A tryptophan sits in the middle of a short β-strand on the target, an AsnC family transcriptional regulator from Pseudomonadota, modelled here from a sequence that may be just one domain of the protein. That strand, the acidic loop leading into it and nearby helical residues formed the site for a nanobody (VHH). All structures and effects described here were computed with a structural model, and none was verified by measurement.

Target sequence: MANATLADHVGLSPSACLRRVAKLRESGVIRKTVAVIDPALVGRPLTAVINLEFHRHGNRYRQDFIKKVRTLEAVRQCYLVTGEVTGVLVLHMRDMAEYTALCETLFDADDNIVWYRTYIATEILKDEVGVAL

Starting nanobody: QVQLQESGGGLVQPGGSLRLSCAASGSISDDSEMGWYRQTPGNQRELVATITSEGITNYADSLKGRFTISRENAENTVYLQMNSLKPEDTAIYYCKYEEELADFAVRNYWGQGTQVTVSS

The predicted pose of the binder on its target:
């Protein structure tokens, strides 16, 4: 998004918008700028949400899992959450074969995962990255 | 609700063979997958082989042709025949029972592990 367009959306002059954006980047509020892309148009039409439960709590027991989640491109979001489940993942994949391979990589060998449940998205009604300003 | 009892591990010379077995008991599902994983110190468990109740097998690519998994459904027992053993096959071998629940839910059960040591 061009600065002038952003300035108009937030009601600032272009120069004020530039200074504010620079301050947000310096403070770490803006971490990166990304394009929002329809996964289906880039050959990743299969979207899944996966809930899981860990046996042992605390990050020291899931370092390999965290490393895998951070490096696998198909894993778009991963949250540690409160409640009956411990983690929630959002995946964008090419097909069910990739889904099976990801489950083998992420879950099936990990003795700290009690169970996981997959929800295949039949339709994506909203998929926004970032926060509204 | 599922208990796994492993046996057959031990010490063997390079080039030798071992046969591991794992018996599952308790609330056994008709649609289950059983398999073997192995683990060396400092590493996560790695797939060795799996077999479905229908007899469909899957093997780790690196173990191609040396290991054979089989299953006896009447006794809910899975076997791993390990041939041409090498020192790098030294590990704790774990039996896994994987149960598919409704709606794409998967629940895992693990055995206690059996040590396989291949040394000259």
């Amino acid at each position: 998004m061009a600065n002038a367009t952003l300035a108009d959306h937030v009601g600032l002059s272009p120069s004020a918008c530039l200074r504010r954006v620079a301050k947000l980047r310096e403070s770490g509020v803006i971490r990166k700028t990304v394009a929002v892309i329809d996964p289906a148009l880039v050959g990743r039409p299969l979207t899944a949400v996966i809930n899981l439960e860990f046996h042992r709590h605390g990050n020291r027991y899931r370092q390999d899992f965290i490393k895998k989640v951070r490096t696998l491109e198909a894993v778009r979001q991963c949250y540690l959450v409160t409640g009956e489940v411990t983690g929630v993942l959002v995946l964008h994949m090419r097909d069910m074969a990739e889904y099976t391979a990801l489950c083998e990589t992420l879950f099936d060998a990990d003795d700290n995962i009690v169970w996981y449940r997959t929800y295949i998205a039949t339709e994506i009604l909203k998929d926004e990255v970032g926060v509204a300003l | 609700q599922v208990q796994l009892q492993e046996s057959g591990g031990g010490l063997v010379q390079p080039g030798g063979s071992l046969r591991l077995s794992c018996a599952a008991s308790g609330s056994i599902s008709d649609d289950s997958e059983m398999g073997w994983y192995r683990q060396t110190p400092g590493n996560q468990r790695e797939l060795v082989a799996t077999i479905t109740s229908e007899g469909i097998t899957n093997y780790a690519d690196s173990l191609k042709g040396r290991f054979t998994i089989s299953r006896e459904n009447a006794e809910n027992t899975v076997y791993l025949q390990m041939n041409s053993l090498k020192p790098e096959d030294t590990a704790i071998y774990y039996c896994k029972y994987e149960e598919e629940l409704a709606d794409f839910a998967v629940r895992n059960y693990w055995g206690q592990g059996t040590q396989v040591t291949v040394s000259s």

Residues are numbered sequentially along each chain, not by an antibody scheme. In the starting model, the binder's CDR3 ran alongside the target strand, with binder F104, V106 and N108 making backbone hydrogen bonds to target T118, Y116 and V114. Between them, binder A105 lay against target R117 and binder R107 against the tryptophan, target W115. The framework met the acidic loop: binder Y37 packed on target D108 and A109, binder W110 on target A109 and D111, and binder R45 formed a salt bridge with target D111. Each step changed the best design so far, called the reference, and was judged against it.

The first step made two changes in CDR3, F104L and V106Y. Binder F104 had packed on target T118 and binder V106 on target Y116. The pair was predicted to stabilize the complex and became the reference. Both positions kept their backbone hydrogen bonds. Binder L104 now reached target M96, Y99 and I120 as well as T118, while binder Y106 still lay on target Y116. A branched leucine may fit this largely hydrophobic patch better than a rigid ring, although the gain could not be assigned to either change alone.

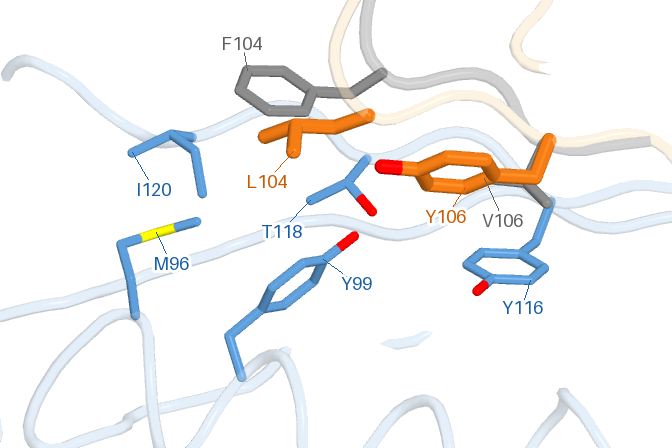
F104L and V106Y near target M96, Y99, Y116, T118 and I120, with old side chains in gray, new ones in orange and target residues in blue. Dashes in these pictures mark polar contacts in a single prediction; only those that persist from model to model count as bonds in the text.

Next came K96Y, L104S and A105D. Binder K96 had hydrogen-bonded to the backbone of target D108, binder L104 had filled the hydrophobic patch, and binder A105 had touched target R117. The calculation strongly disfavored the combination, which was discarded. The model could not place this variant reliably, so there were no new contacts to inspect. Losing both a positive charge beside the acidic loop and a nonpolar side chain in the patch was a plausible cause.

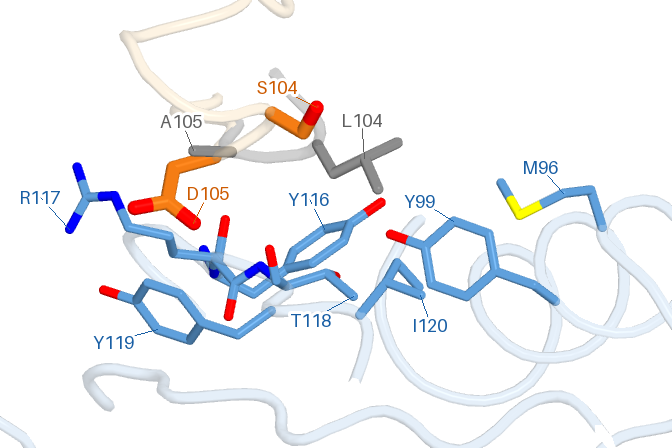
L104S and A105D, overlaid on the reference pose, near target M96, Y99 and the strand from Y116 to I120.

L101Q and N108E were then introduced together. Binder L101 had only grazed target R117, whereas binder N108 had paired with the backbone of target V114. This variant was expected to reduce affinity sharply and was dropped. Its binding geometry was uncertain. A glutamate at 108 would lie near target D108, D110 and D111, so charge repulsion may have contributed, but an effect of L101Q could not be excluded.

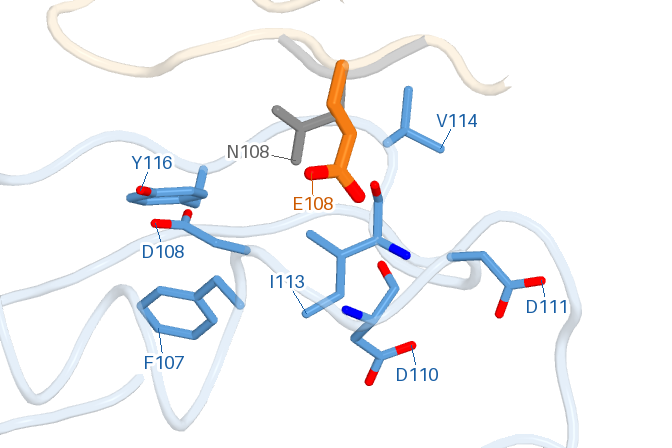
N108E, overlaid on the reference pose, among target F107, D108, D110, D111, V114 and Y116.

The following step, K96S with N108S, put serine in place of the binder residues that had bonded to the backbones of target D108 and V114. A large destabilization was predicted, and the reference stood. Again no dependable pose emerged. Serine can make the same main-chain bonds as asparagine, so the loss more likely arose from the side chains: it is short at either position and lacks the reach and charge of lysine.

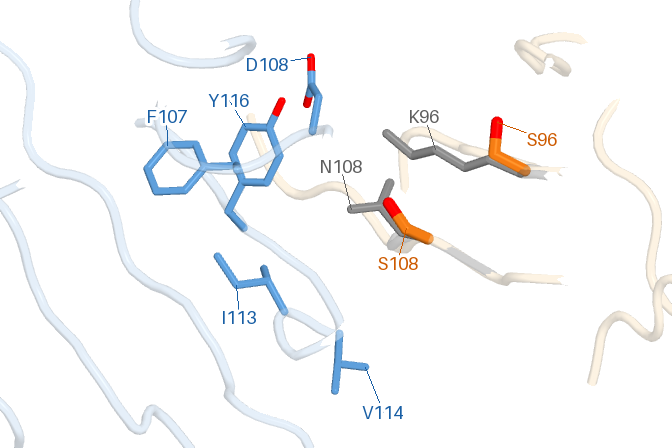
K96S and N108S, overlaid on the reference pose, near target F107, D108, I113, V114 and Y116.

S32N in CDR1 was combined with A105Y in CDR3. Binder S32 had no lasting contact with the target, and binder A105 had touched only target R117. The calculation favored this variant, and both changes were carried forward. Binder N32 stayed clear of the target, but binder Y105 packed on both W115 and R117. These target side chains project from the same face of the strand, and a tyrosine ring can lie against both an indole and a guanidinium group. That made A105Y the likelier source of the gain, though it was not tested alone.

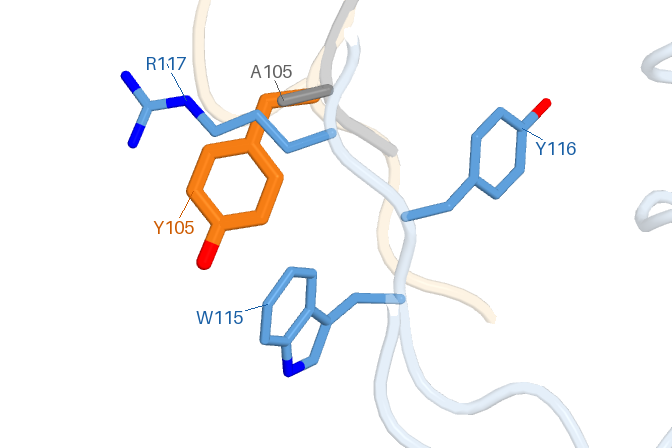
A105Y beside target W115, Y116 and R117.

Both CDR3 tyrosines were then replaced, by Y105S and Y106F. The first had spanned target W115 and R117, and the second had rested on target Y116. The changes were predicted to destabilize the complex substantially and were rejected. Binder S105 touched and hydrogen-bonded to target R117 but no longer reached W115, while binder F106 kept the contacts of the tyrosine. The smaller packing surface at 105 was the visible loss, although the missing hydroxyl at 106 might also have mattered.

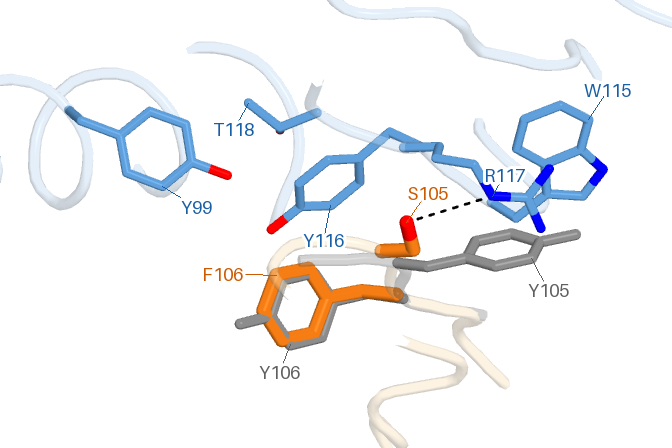
Y105S and Y106F with target Y99 and the strand from W115 to T118.

Another step changed the same tyrosines through Y105E and Y106V, and added A102E at a binder position that had just brushed target R117. The set was expected to reduce affinity and was not kept. Binder E102 made no persistent contact, and binder V106 preserved the backbone pairing and packing with target Y116. Binder E105 formed a salt bridge with target R117 but left W115. The new ion pair apparently did not repay what the aromatic rings had supplied.

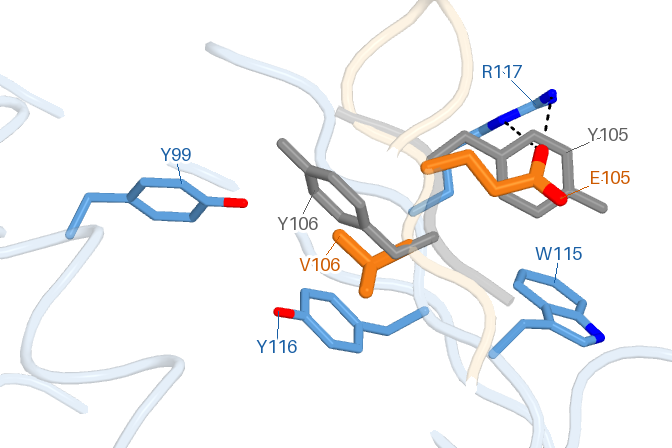
Y105E and Y106V near target Y99, W115, Y116 and R117.

A102N was next paired with R107Q. Binder A102 had been at the fringe of target R117, and binder R107 had packed on target W115. The pair was heavily disfavored by the calculation, leaving the reference unchanged. Binder N102 remained marginal. Binder Q107 gained a hydrogen bond to the backbone of target V114 but lost the tryptophan. Arginine offers an indole both a long aliphatic stem and a cation–π partner, and glutamine probably could not substitute for these.

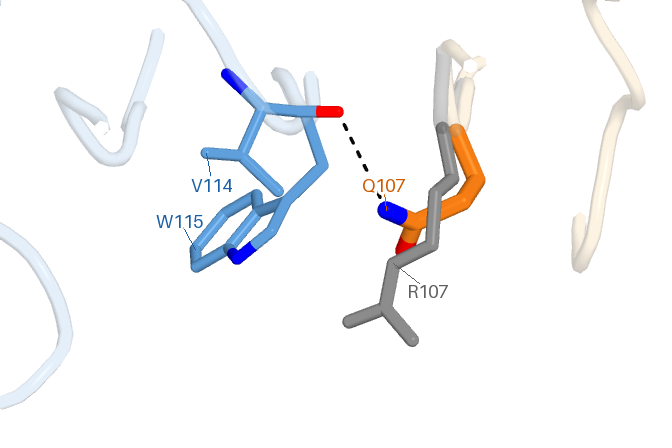
R107Q beside target V114 and W115.

The same two binder positions, one barely reaching target R117 and the other lying on target W115, then received A102V and R107G. Predicted affinity fell steeply, and the variant was set aside. No credible docking geometry was obtained. Glycine removes the side chain that covered the tryptophan and also makes a strand more flexible. The result agreed with a role for arginine at 107, with the caveat that position 102 had changed both times.

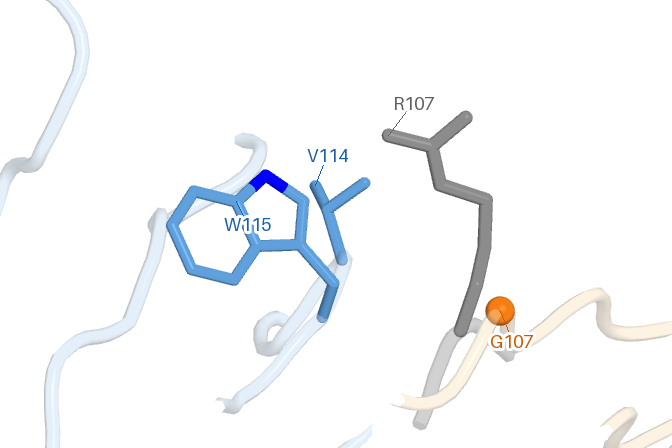
R107G, overlaid on the reference pose, beside target V114 and W115.

A102V was tried again, now with L104S. In the current reference, binder A102 still skimmed target R117, and binder L104 packed on target Y99, T118 and I120. These changes were predicted to destabilize the complex severely and were not adopted. The model found no convincing arrangement of the two proteins. A small polar serine would leave the hydrophobic patch poorly covered, which fitted both variants containing L104S, although neither isolated it.

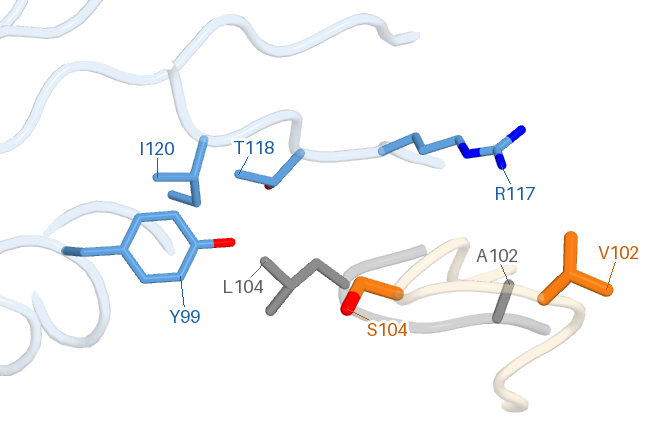
A102V and L104S near target Y99, R117, T118 and I120.

The next step was a single change, N108H, at the binder residue that had paired with the backbone of target V114. It was expected to enhance affinity and became part of the reference. Binder H108 retained the backbone bond and added packing against target F107 and Y116. Here the gain belonged to one substitution. The flat imidazole ring probably suited these aromatic neighbors, without bringing a negative charge toward the acidic loop as glutamate would have.

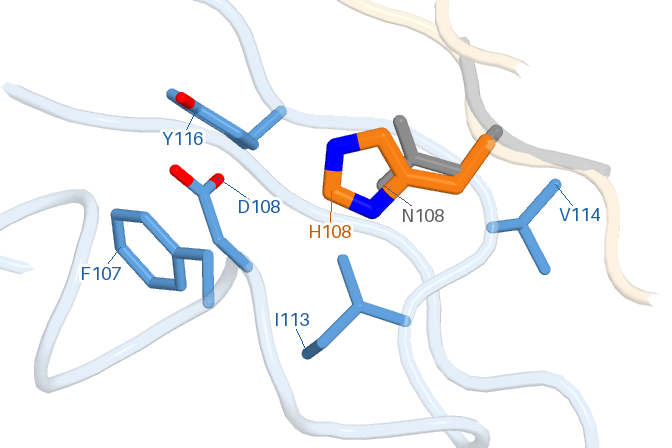
N108H among target F107, D108, I113, V114 and Y116.

S29T and D31I in CDR1 were then made together with E100K in CDR3. None of these binder residues had touched the target consistently. The calculation favored the new sequence, and all three changes were retained. The replacements made no steady contacts either, so the interface did not explain the gain. An effect on loop conformation or overall charge was possible but unproven.

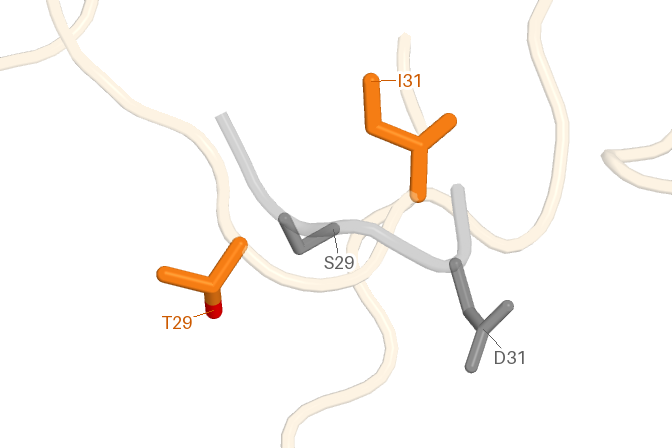
S29T and D31I, with no target residue close enough to be drawn.

Y105K and H108L followed. Binder Y105 had lain across target W115 and R117, and binder H108 against target F107 and Y116. The pair was expected to reduce affinity greatly and was abandoned. Binder K105 still touched both partners but put a positive charge next to target R117. Binder L108 kept the backbone bond and the contact with target Y116, while exchanging F107 for I113. Charge repulsion, poorer aromatic packing or both could have been responsible.

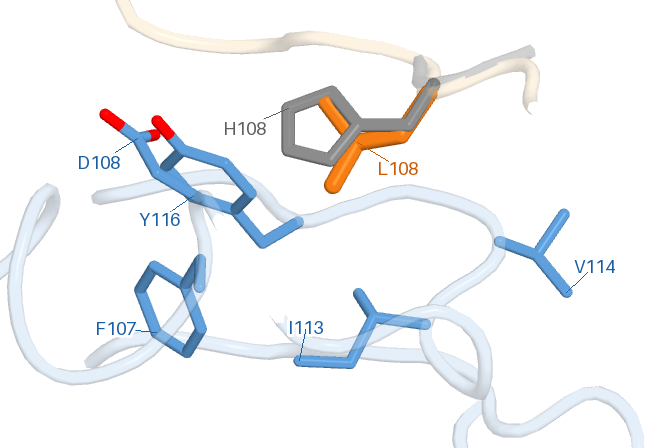
H108L near target F107, D108, I113, V114 and Y116.

The tyrosines that covered target W115, Y116 and R117 were next changed by Y105F and Y106N. A marked destabilization of the complex was predicted, so the reference was kept. Binder F105 packed on all of those residues, and binder N106 held its backbone bond and contact with target Y116. Nearby, however, binder L104 lost touch with target Y99. The small polar residue at 106 may have let the loop shift, or the hydroxyl at 105 may have mattered. An aromatic ring at 105 was evidently not enough by itself.

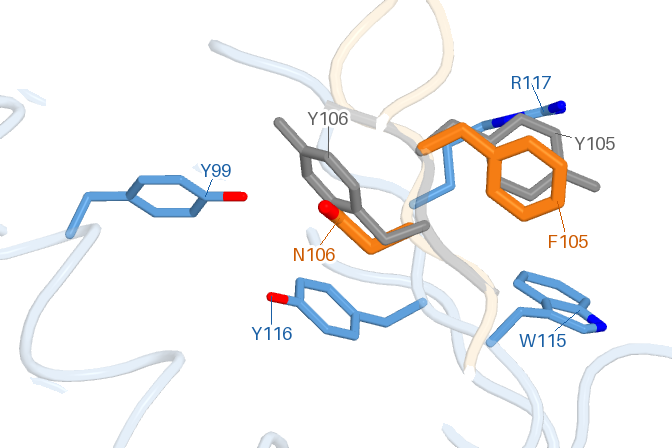
Y105F and Y106N near target Y99, W115, Y116 and R117.

Three consecutive binder residues were then altered with L104P, Y105V and Y106E. Together they had covered target Y99, I120 and the strand from W115 to T118. This variant was strongly disfavored by the calculation and went no further. It could not be positioned on the target with confidence. Proline has no amide hydrogen and fits poorly in a paired strand, so it may have disrupted the pairing with target T118, while the other changes removed both aromatic rings.

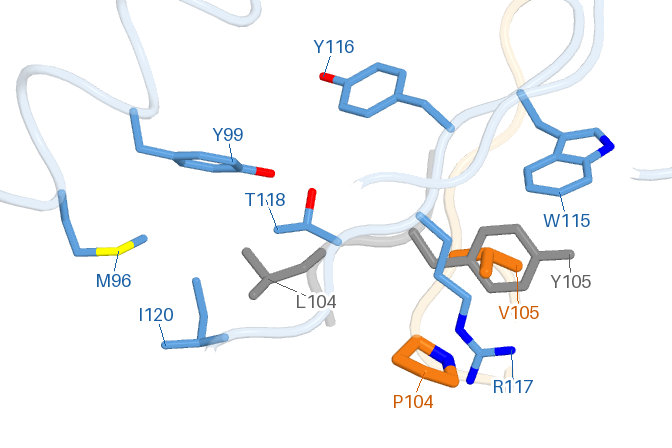
L104P and Y105V, overlaid on the reference pose, near target M96, Y99, W115 to T118 and I120.

D30N in CDR1 and E54G in CDR2 replaced two acidic binder residues that had made no regular contact with the target. Predicted affinity was essentially unchanged, and the reference stayed as it was. The new residues also remained away from the interface. Removing negative charge from the binder was therefore not a general route to improvement.

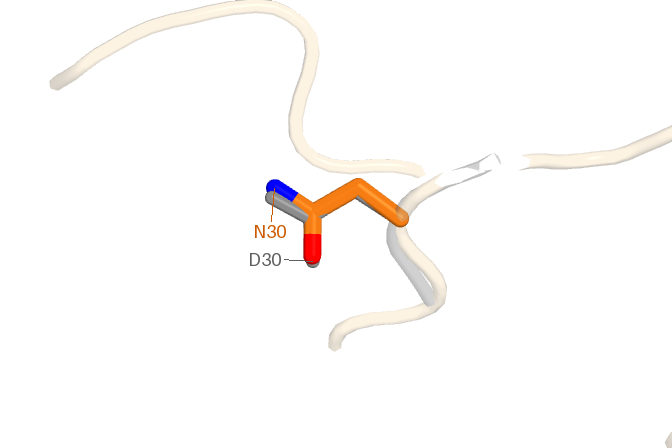
D30N, with no target residue near enough to be shown.

E98D was combined with Y105L. Binder E98 had sat close to the like-charged target D108, and binder Y105 had packed on target W115 and R117. The combination was predicted to destabilize the complex considerably and was rejected. The shorter binder D98 withdrew from the target, and binder L105 kept both partners, so the contacts offered no clear explanation. Leucine may have matched these flat side chains less well than tyrosine, or aspartate may have disturbed the base of CDR3.

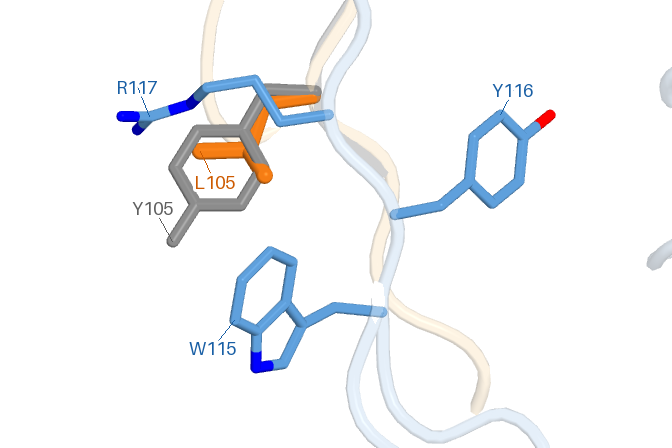
Y105L beside target W115, Y116 and R117.

Y105D was then made alone, replacing the binder ring that lay on target W115 and R117. The change was expected to reduce affinity and was not retained. Binder D105 packed on target R117 and formed a salt bridge with it, but lost W115, just as glutamate had. This direct comparison suggested that tyrosine's broad contact was worth more than an ion pair, which must pay the cost of shedding water from both charges.

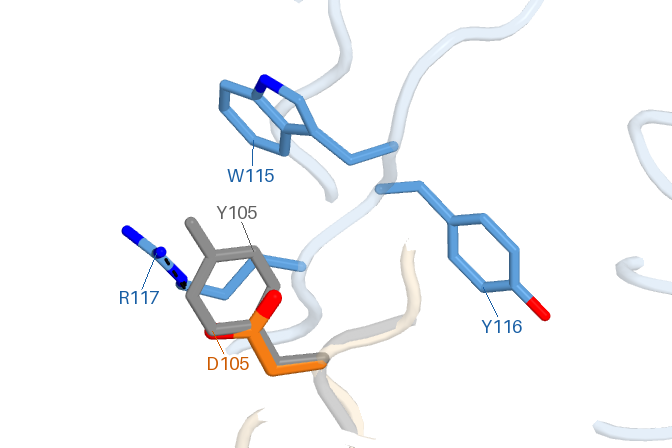
Y105D beside target W115, Y116 and R117.

The best design overall was thus the reference established by S29T, D31I and E100K, which also carried S32N, F104L, A105Y, V106Y and N108H. It was strongly favored over the starting nanobody by the calculation, and its interface was modelled with confidence.

Final nanobody: QVQLQESGGGLVQPGGSLRLSCAASGSITDINEMGWYRQTPGNQRELVATITSEGITNYADSLKGRFTISRENAENTVYLQMNSLKPEDTAIYYCKYEEKLADLYYRHYWGQGTQVTVSS

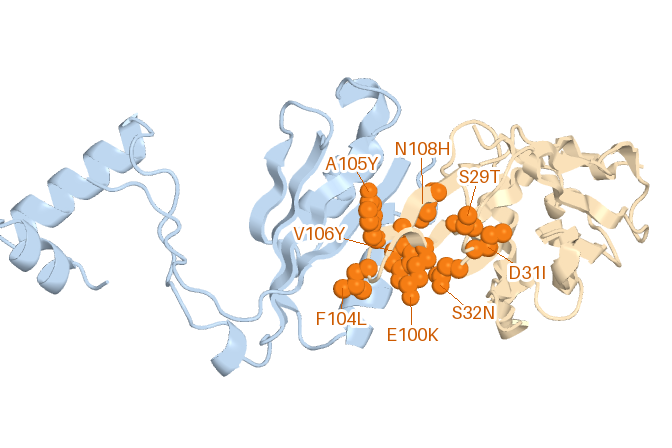
The final complex, with the target in pale blue, the binder in pale orange and side chains that differ from the start as orange spheres.

For this target, the predictions favored a CDR3 that paired with the backbone of target V114, Y116 and T118 and covered the surrounding side chains. That meant leucine at binder 104 for the patch of target Y99, T118 and I120, tyrosine at 105 across target W115 and R117, and arginine at 107 on target W115. Tyrosine at binder 106 lay on target Y116, although its own contribution was never isolated, and histidine at 108 added packing on target F107 and Y116. At the acidic loop, the favored design kept binder K96 and R45 in salt bridges with target D108 and D111, supported by packing from binder Y37 and W110, while binder Q44 contacted target D64 and K68. Binder E33 and E98 remained near the like-charged target D108, and no step showed a benefit from relieving this.

The predictions argued most directly against trading the tyrosine at binder 105 for a salt bridge. With less certainty, because the changes came in groups, they also argued against serine or proline at 104, a positive charge at 105, asparagine or glutamate at 106, glutamate, serine or leucine at 108, and loss of the basic side chains at 96 and 107.